# Antibody Fv variants against ribonuclease VapC

The site on the bacterial ribonuclease VapC poses a mixed chemical problem. Its helices expose aliphatic side chains among charged ones, its loops present aspartates and bare backbone, and its tail is rich in arginine. A binder has to cover the nonpolar surface while replacing the water that the polar groups lose. All structures and outcomes here are model predictions, and none comes from an experiment.

Target sequence: MTVVVDASVVVAALVDAGSAGTWAEDLLQSEPLAAPHLMPVEAANIVRRAAIAGDISTDVAALAHMDLVTLPVELFPYEPFAPRVWELHRNLTAYEAWYVSLAEALGASLATLDGRLRRSSGPRCRFLAPANRPSRRPKAQ

Starting Fv: VH: QVQLVQSGAEVKKPGASVKVSCKASGYTFTDHDMNWVRQAPGQGLEWMGEIDPDDGDTYYDEKFQGRVTMTRDTSISTAYMELSRLRSDDTAVYYCARQPLLGGGDYSYWGQGTTVTVSS VL: DIQMTQSPSFLSASVGDRVTITCRASQSISKNVAWYQQKPEKAPKRLIYKASDLQSGVPSRFSGSGSGTEFTLTISSLQPEDFATYYCQQTYDDSGTFGQGTKLEIK

Predicted complex (target, then binder):
């Protein structure tokens, strides 16, 4: 079934050295993908920031960007979703609401690594996330 | 360029506390979790815990629960690790280590280390 | 509870030799391994992440491979500056368990 993917999941598949990256790679290979037109721009900026921060080499970043550009994903424009995006504006950023509105319209799950988005009120779509949260841990105490 | 500069060496008596600082520069401090790892003389690396500098959330290894406190001051891009009720087997070099922007438990940059000696 | 076991603990080799260090995980961790070099009285430096991706500025004579439970670090032609202790680390979860280390000495 089609899955809507956010930039966090796509970038994790491309560069994350942890189990979130493994989960994301498997997801991207096993399902038809959809995203807003914004997704590649957000993902490219995250890859750019990781390279500038020294987390990945310039060669790894260039390969990741090439893989992002060639990723088979169906991209959707904003305008058809604008009314639903605006219904969600008190709870979500317009960026988040675009992903949510797309997932709702397609009857698809939204894959994200953002726990805040998954717990937010307003969305009527299902979410996909890795079973364990290797990049998030129980609080101290 | 990314730098993690730690406070100087400390000598402490058993029962005392030590607070090590790690000043970050060359990147957005709140974007990357900060980890603390120690190394006893002639031994390997031992993870102690981590702090998310954005919200201050911490997670400690079980063996340090109740003795370790990790904090940060975002206005000066500095992380802190405090270890209380020191014992002689706490003698080690203590490192801060920066986690990558996106997940993974590996460390792209390390501080120079702070030697803490606990002796009576 | 992921344990990382390195072998050998100690390795002596000559300049120009090909050197291989092995790390075994107690459970499958896919490609979630990093490798570090540590020289005496210095902080560790990350050489490799995601089992095989080279850190910026690391010489191409260093390479990593493996998936699942067995991982290797290879130095294709040993140089005098490669004298150090090498650690693997599981990166599967955030607790970041390290192997016990391999001390590489030059004959």
């Amino acid at each position: 079934m089609t899955v809507v993917v956010d930039a966090s999941v796509v970038v994790a598949a491309l560069v994350d050295a942890g189990s979130a990256g493994t989960w994301a790679e498997d997801l991207l290979q096993s399902e038809p993908l959809a995203a807003p037109h914004l997704m590649p721009v957000e993902a490219a900026n995250i890859v750019r920031r990781a390279a500038i921060a020294g987390d990945i080499s310039t060669d790894v970043a260039a390969l990741a960007h090439m893989d992002l550009v060639t990723l088979p994903v169906e991209l959707f424009p904003y305008e058809p979703f604008a009314p639903r995006v605006w219904e969600l504006h008190r709870n979500l950023t317009a960026y988040e609401a675009w992903y949510v509105s797309l997932a709702e319209a397609l009857g698809a799950s939204l894959a994200t690594l953002d726990g805040r988005l998954r717990r937010s009120s307003g969305p009527r779509c299902r979410f996909l996330a890795p079973a364990n949260r290797p990049s998030r841990r129980p609080k101290a105490q | 360029q990314v730098q993690l500069v730690q406070s100087g060496a400390e000598v402490k008596k058993p029962g005392a506390s030590v607070k090590v600082s790690c000043k970050a520069s060359g990147y957005t401090f709140t974007d990357h979790d900060m980890n603390w790892v120690r190394q006893a003389p002639g031994q390997g690396l031992e993870w102690m815990g981590e702090i998310d500098p954005d919200d201050g959330d911490t997670y400690y290894d079980e063996k340090f629960q109740g003795r370790v406190t990790m904090t940060r001051d975002t206005s000066i891009s500095t992380a802190y690790m405090e270890l209380s009720r020191l014992r002689s087997d706490d003698t080690a070099v203590y490192y801060c280590a920066r986690q990558p922007l996106l997940g993974g438990g590996d460390y792209s940059y390390w501080g120079q280390g702070t030697t803490v000696t606990v002796s009576s | 509870d992921i344990q990382m076991t390195q072998s050998p603990s100690f390795l002596s080799a000559s300049v120009g030799d090909r050197v291989t260090i092995t790390c075994r995980a107690s459970q499958s961790i896919s490609k979630n391994v990093a490798w570090y070099q540590q020289k005496p009285e210095k902080a560790p430096k990350r050489l490799i992440y995601k089992a095989s991706d080279l850190q910026s500025g690391v010489p191409s004579r260093f390479s990593g491979s493996g998936s699942g439970t067995e991982f290797t670090l290879t130095i294709s032609s040993l140089q005098p500056e490669d004298f150090a202790t090498y650690y693997c680390q599981q990166t599967y979860d955030d607790s970041g368990t390290f192997g016990q280390g391999t001390k590489l000495e030059i004959k």

Residues are numbered sequentially along each chain, and binder residues are marked VH or VL. Each mutant is made from, and compared with, the incumbent, the best design so far.

Mutant 1. VH Y59H replaces a CDR-H2 tyrosine that rests against target Arg137 and Pro138. Predicted affinity is essentially unchanged, and the starting design remains the incumbent. The histidine hydrogen-bonds to target Arg133 instead, so a polar contact with the tail may roughly repay the lost packing.

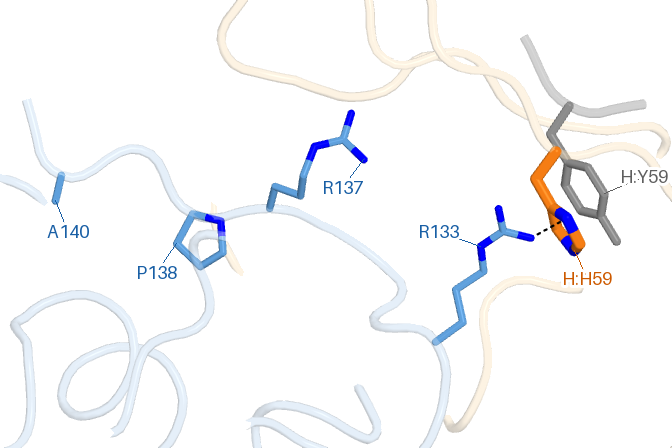
VH Y59H is shown near target Arg133, Arg137 and Pro138, with the old side chain gray, the new one orange and target residues blue. Only one of the repeated predictions is pictured each time, with dashes for its possible hydrogen bonds; a bond that most other predictions lack is treated as absent in the text.

Mutant 2. VL N32S shortens a CDR-L1 residue that lies against target Gly18. The mutant is predicted to bind better and becomes the incumbent. The serine hydrogen-bonds to the backbone of target Ala17, probably because its short side chain places a hydroxyl at a suitable distance from this loop.

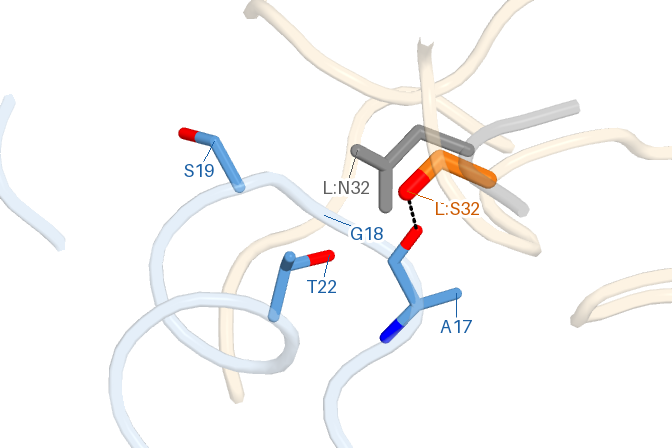
VL N32S is shown with target Ala17, Gly18, Ser19 and Thr22.

Mutant 3. VH P100L changes the CDR-H3 proline that sits against target Asp55. Predicted affinity is far lower. The model cannot place this Fv reliably, so the leucine's contacts are unknown. Proline restricts the backbone and may hold the loop in shape, while leucine adds both flexibility and bulk.

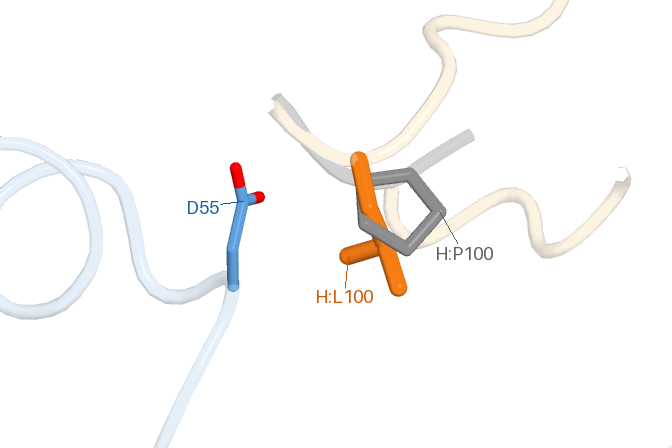
VH P100L is shown beside target Asp55.

Mutant 4. VL K50D reverses a charge in CDR-L2, where the lysine forms a salt bridge with target Glu25, touches Ala17 and hydrogen-bonds to the Leu14 backbone. By the model, the mutant is much less likely to bind. No dependable complex emerges. An aspartate would presumably lose the salt bridge and face repulsion from the glutamate.

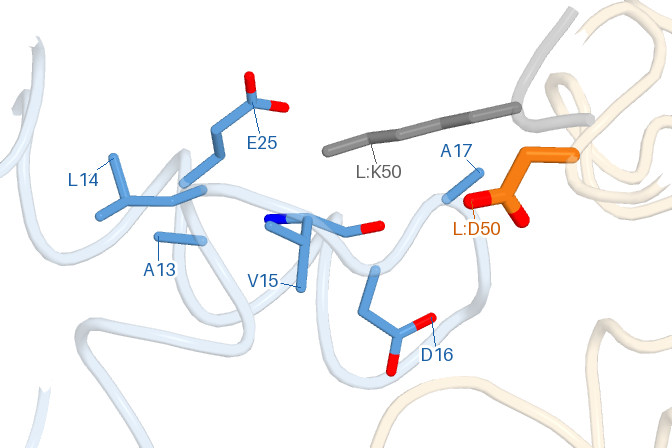
VL K50D is shown with target Leu14, Ala17 and Glu25.

Mutant 5. VH G103E adds an acidic side chain to a CDR-H3 position that only grazes target Asp16. It is predicted to bind far worse, and its placement is uncertain. Glutamate could repel that aspartate, but the loop may simply need the small size or backbone freedom of glycine.

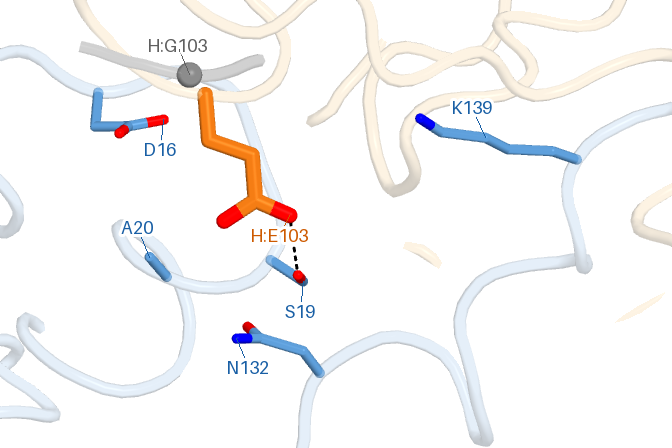
VH G103E is shown with target Asp16, Ser19 and Lys139.

Mutant 6. VH D31N comes with VL Y92T. The CDR-H1 aspartate forms a salt bridge with target Arg49, and the CDR-L3 tyrosine lies against target Ser19 while its backbone hydrogen-bonds to that residue. Predicted affinity falls steeply, leaving no trustworthy structure. Loss of the charge, the aromatic ring or both could be responsible.

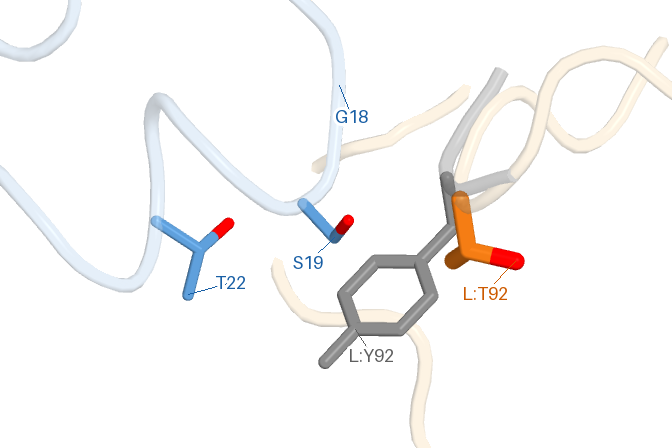
VL Y92T is overlaid on the incumbent's pose near target Gly18, Ser19 and Thr22.

Mutant 7. VL T91V and VL Y92H alter neighbours in CDR-L3. The threonine hydrogen-bonds to the backbone of target Ala17, and the tyrosine engages target Ser19. The model rates the pair far less likely to bind and settles on no clear arrangement. Valine lacks the hydroxyl and histidine offers a smaller, more polar ring, so either could loosen the hold on this target loop.

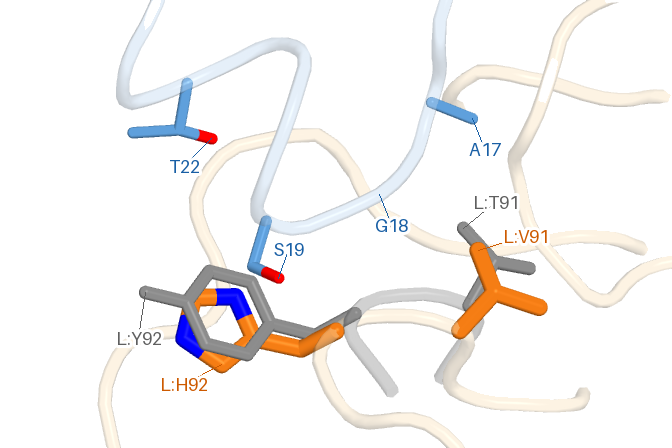
VL T91V and VL Y92H are shown with target Ala17, Gly18, Ser19 and Thr22.

Mutant 8. VH T30Y changes a CDR-H1 residue with no lasting target contact. Alongside it, VH R98F replaces a CDR-H3 arginine that pairs with target Asp55 and hydrogen-bonds to the Ala53 backbone. The mutant is predicted to bind much worse, with its geometry unresolved. Phenylalanine can make neither polar interaction, which is a plausible cause, though the substitutions are not tested separately.

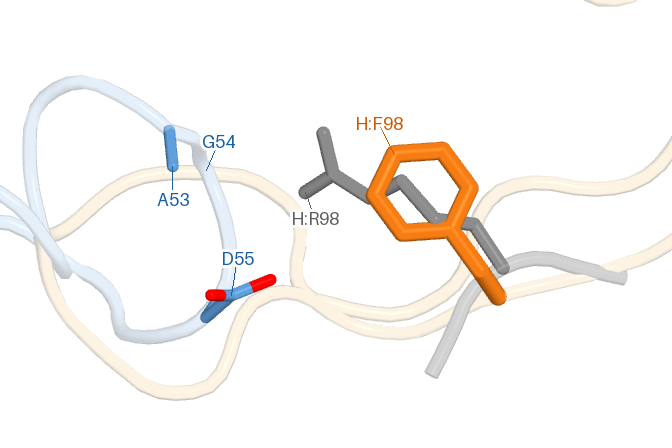
VH R98F is overlaid on the incumbent's pose near target Ala53, Gly54 and Asp55.

Mutant 9. VH D57E lengthens a CDR-H2 aspartate paired with target Arg136, and VL S32N reverts the serine bonded to the target Ala17 backbone. Predicted affinity is lower. The glutamate finds no steady partner, while the asparagine touches target Gly18 and hydrogen-bonds to Thr22. Elsewhere, VL Ser56 gains packing with target Ser57, and VL Ser30 loses packing with target Thr22. Mutant 2 suggests that the reversion is costly, and the lost salt bridge may add to that.

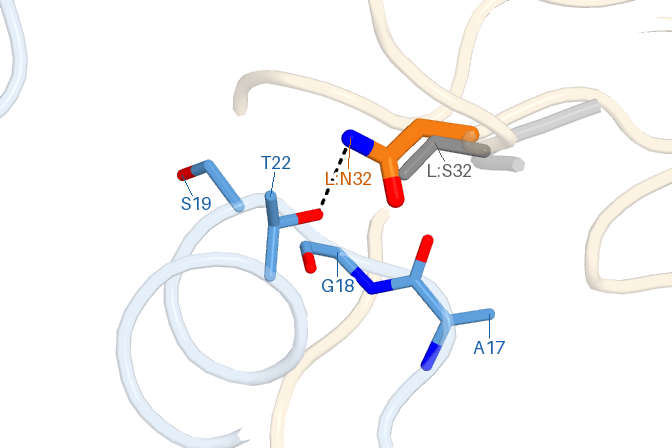
VL S32N is shown with target Ala17, Gly18, Ser19 and Thr22.

Mutant 10. VL Y92N alone replaces the tyrosine that packs and hydrogen-bonds at target Ser19. The mutant is predicted to bind far worse, and no reliable contacts can be read. Asparagine could in principle keep the backbone hydrogen bonds, so the large ring itself seems to matter, for packing or for positioning the loop.

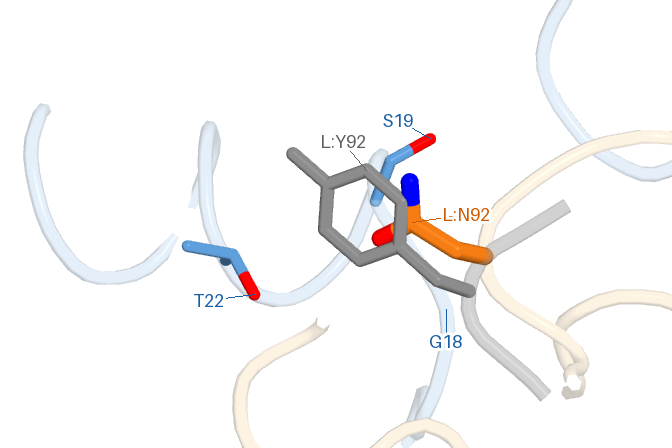
VL Y92N is shown with target Gly18, Ser19 and Thr22.

Mutant 11. VH T58H alters a CDR-H2 residue without a stable target partner. It comes with VH L101F in CDR-H3, where the leucine leans on target Arg49 and hydrogen-bonds through its backbone to Asp55. Binding is much less likely by the model, which cannot dock the mutant with confidence. A rigid ring may fit the leucine's space poorly, although an effect of the histidine cannot be excluded.

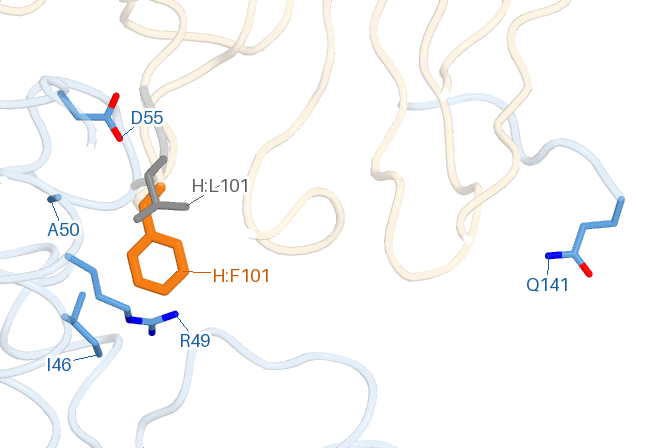
VH L101F is shown with target Ile46, Arg49, Ala50 and Asp55.

Mutant 12. VH L102M is combined with VL Y92W. The CDR-H3 leucine contacts target Val11, Val15, Ile46 and Ala50, and the tyrosine sits at target Ser19. Predicted affinity is far higher, and both substitutions are carried forward. The methionine meets target Ser8, Val11, Ala12, Val15 and Pro138. The tryptophan keeps the Ser19 interactions and extends to target Thr22. A flexible nonpolar chain and a broader ring could each improve the fit, and this mutant does not separate them.

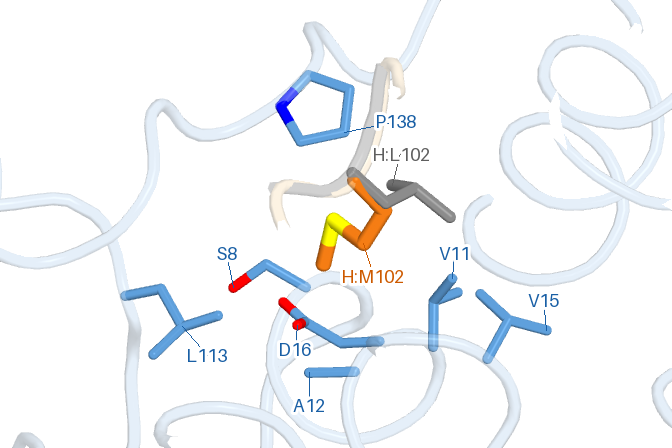
VH L102M is shown with target Ser8, Val11, Ala12, Val15 and Pro138.

Mutant 13. VH Q99K replaces a CDR-H3 glutamine with no persistent contact, and VL S56N replaces a CDR-L2 serine that just brushes target Ser57. The pair is predicted to bind better and becomes the incumbent. The asparagine packs against Ser57 and hydrogen-bonds to both backbone and side chain of target Thr58. The lysine only skims target Asp55, and VH Met102 now reaches target Ile46. The new hydrogen bonds may help, as may positive charge near Asp55.

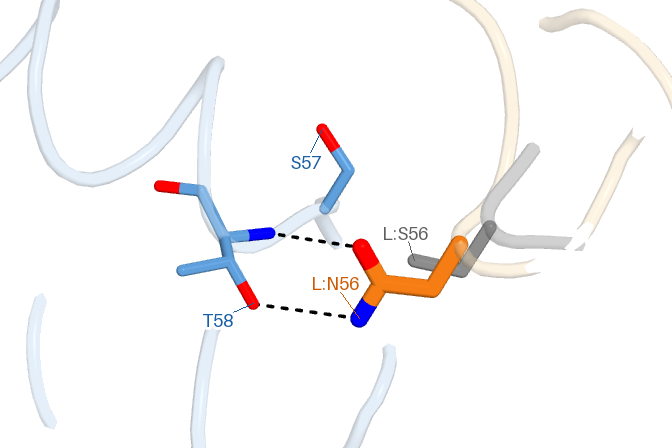
VL S56N is shown with target Ser57 and Thr58.

Mutant 14. VH M102L reverts the methionine lying against target Ser8, Val11, Ala12 and Ile46, while VL S95R changes a CDR-L3 serine with no regular contact. Predicted affinity is about the same, so the incumbent stays. The leucine covers target Val11, Val15, Ile46, Ala50 and Pro138, and the arginine finds no steady partner. Either nonpolar residue seems to suit this patch. That points toward the tryptophan in mutant 12, provided the arginine is neutral in effect.

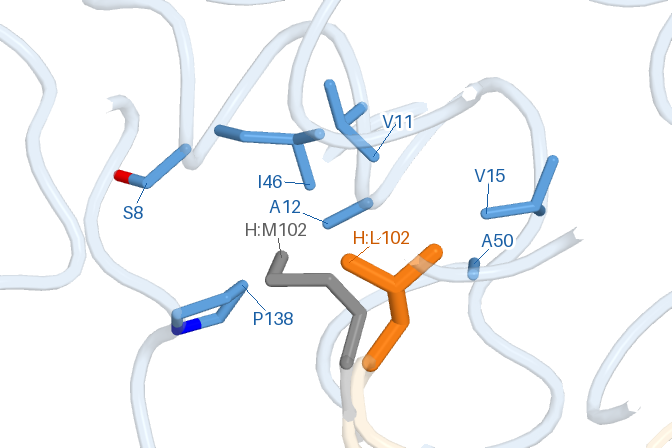
VH M102L is shown with target Val11, Val15, Ile46 and Ala50.

Mutant 15. VH G103R replaces the glycine at the edge of target Asp16, and VL K50D replaces the lysine that touches target Ala17 and pairs with Glu25. The mutant is far less likely to bind, by the model, and yields no credible complex. VL K50D was very costly alone, so this says little about the arginine except that it provides no rescue.

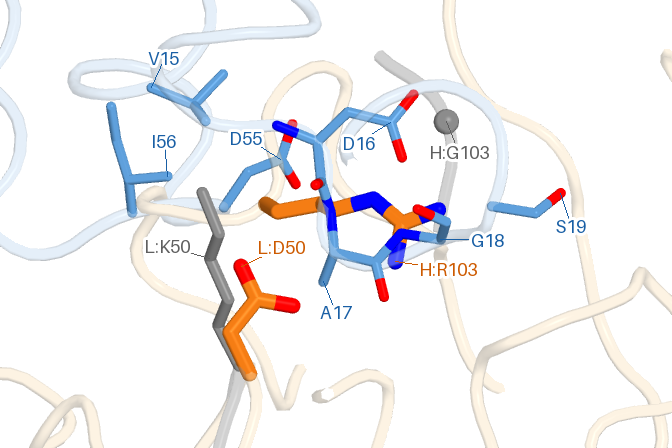
VH G103R and VL K50D are overlaid on the incumbent's pose near target Val15, Asp16, Ala17 and Asp55.

Mutant 16. VH G104L changes a CDR-H3 glycine whose backbone hydrogen-bonds to target Asp16, and VL D53I changes a CDR-L2 aspartate resting on target Val60. Predicted affinity is much lower. The leucine contacts target Val15 and Asp16 without that hydrogen bond, and the isoleucine scarcely reaches Val60. VL Ser30 also loses its hold on target Thr22, and VL Tyr49 its packing with target Ile56. These wider losses suggest that added bulk at one or both positions shifts the Fv.

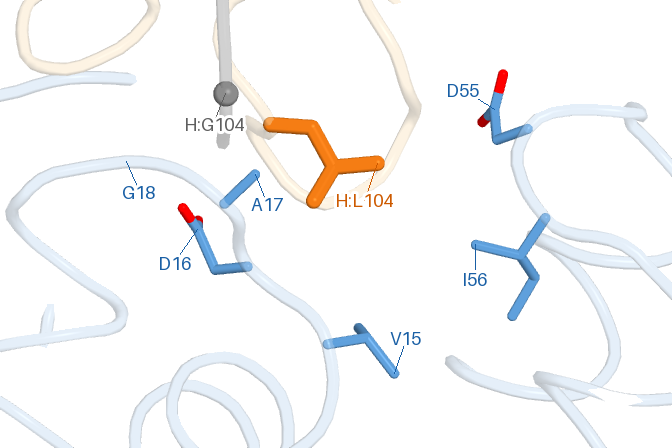
VH G104L is shown with target Val15, Asp16, Ala17 and Ile56.

Mutant 17. VH P100T substitutes a small polar residue for the proline against target Asp55. The mutant is predicted to bind worse. The threonine keeps that contact, VH His32 and VH Ser108 gain contacts with Asp55, and VH Asp54 pairs with target Lys139. However, VH Gly104 loses its backbone bond to target Asp16, and VL Ser30 its packing with target Thr22. As with leucine here, losing proline's restraint may reshape CDR-H3 in a way that extra contacts do not repay.

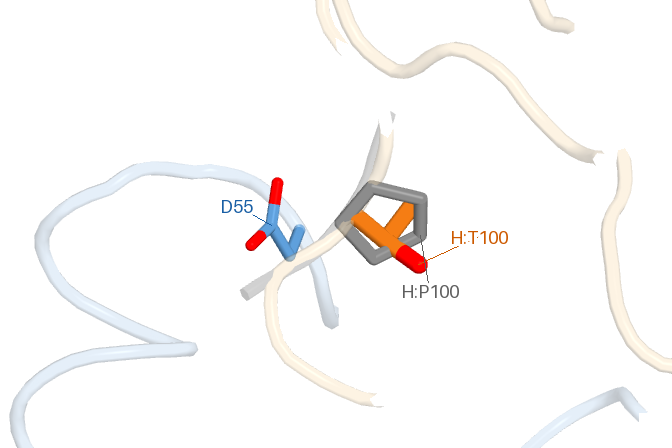
VH P100T is shown beside target Asp55.

The best design overall is mutant 13, which is predicted to bind far better than the start. It carries VH Q99K, VH L102M, VL N32S, VL S56N and VL Y92W.

Final Fv: VH: QVQLVQSGAEVKKPGASVKVSCKASGYTFTDHDMNWVRQAPGQGLEWMGEIDPDDGDTYYDEKFQGRVTMTRDTSISTAYMELSRLRSDDTAVYYCARKPLMGGGDYSYWGQGTTVTVSS VL: DIQMTQSPSFLSASVGDRVTITCRASQSISKSVAWYQQKPEKAPKRLIYKASDLQNGVPSRFSGSGSGTEFTLTISSLQPEDFATYYCQQTWDDSGTFGQGTKLEIK

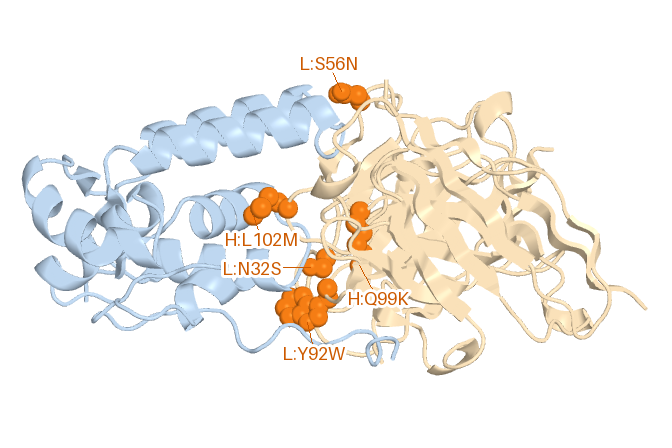
The final complex is shown with the target pale blue, the binder pale orange and side chains that differ from the start as orange spheres.

Against this target, the predictions favor a CDR-H3 that holds its shape while engaging both aspartate-bearing loops and the nonpolar helical patch. VH Arg98, Pro100 and the Leu101 backbone gather at target Asp55. Methionine or leucine at VH 102 covers target Val11 and Ile46, and the glycines at VH 103 and 104 let the loop approach target Asp16.

In VL, the predictions favor a large aromatic residue at 92 against target Ser19, with tryptophan in the best design, and small hydroxyl side chains at 32 and 91 for the target Ala17 backbone. VL Lys50 should stay opposite target Glu25. The best design also keeps VH Asp31 opposite target Arg49 and combines VL Asn56, at target Thr58, with VH Lys99. The evidence for VH 31, 98, 99, 101, 102 and 104 and for VL 56 and 91 comes only from paired substitutions.

The clearest things to avoid, by the model, are an acid at VL 50 or VH 103, a small polar residue at VL 92 and the loss of VH Pro100. Extra bulk at VH 101 or 104 and removal of VH Arg98 also look unfavorable, though less certainly.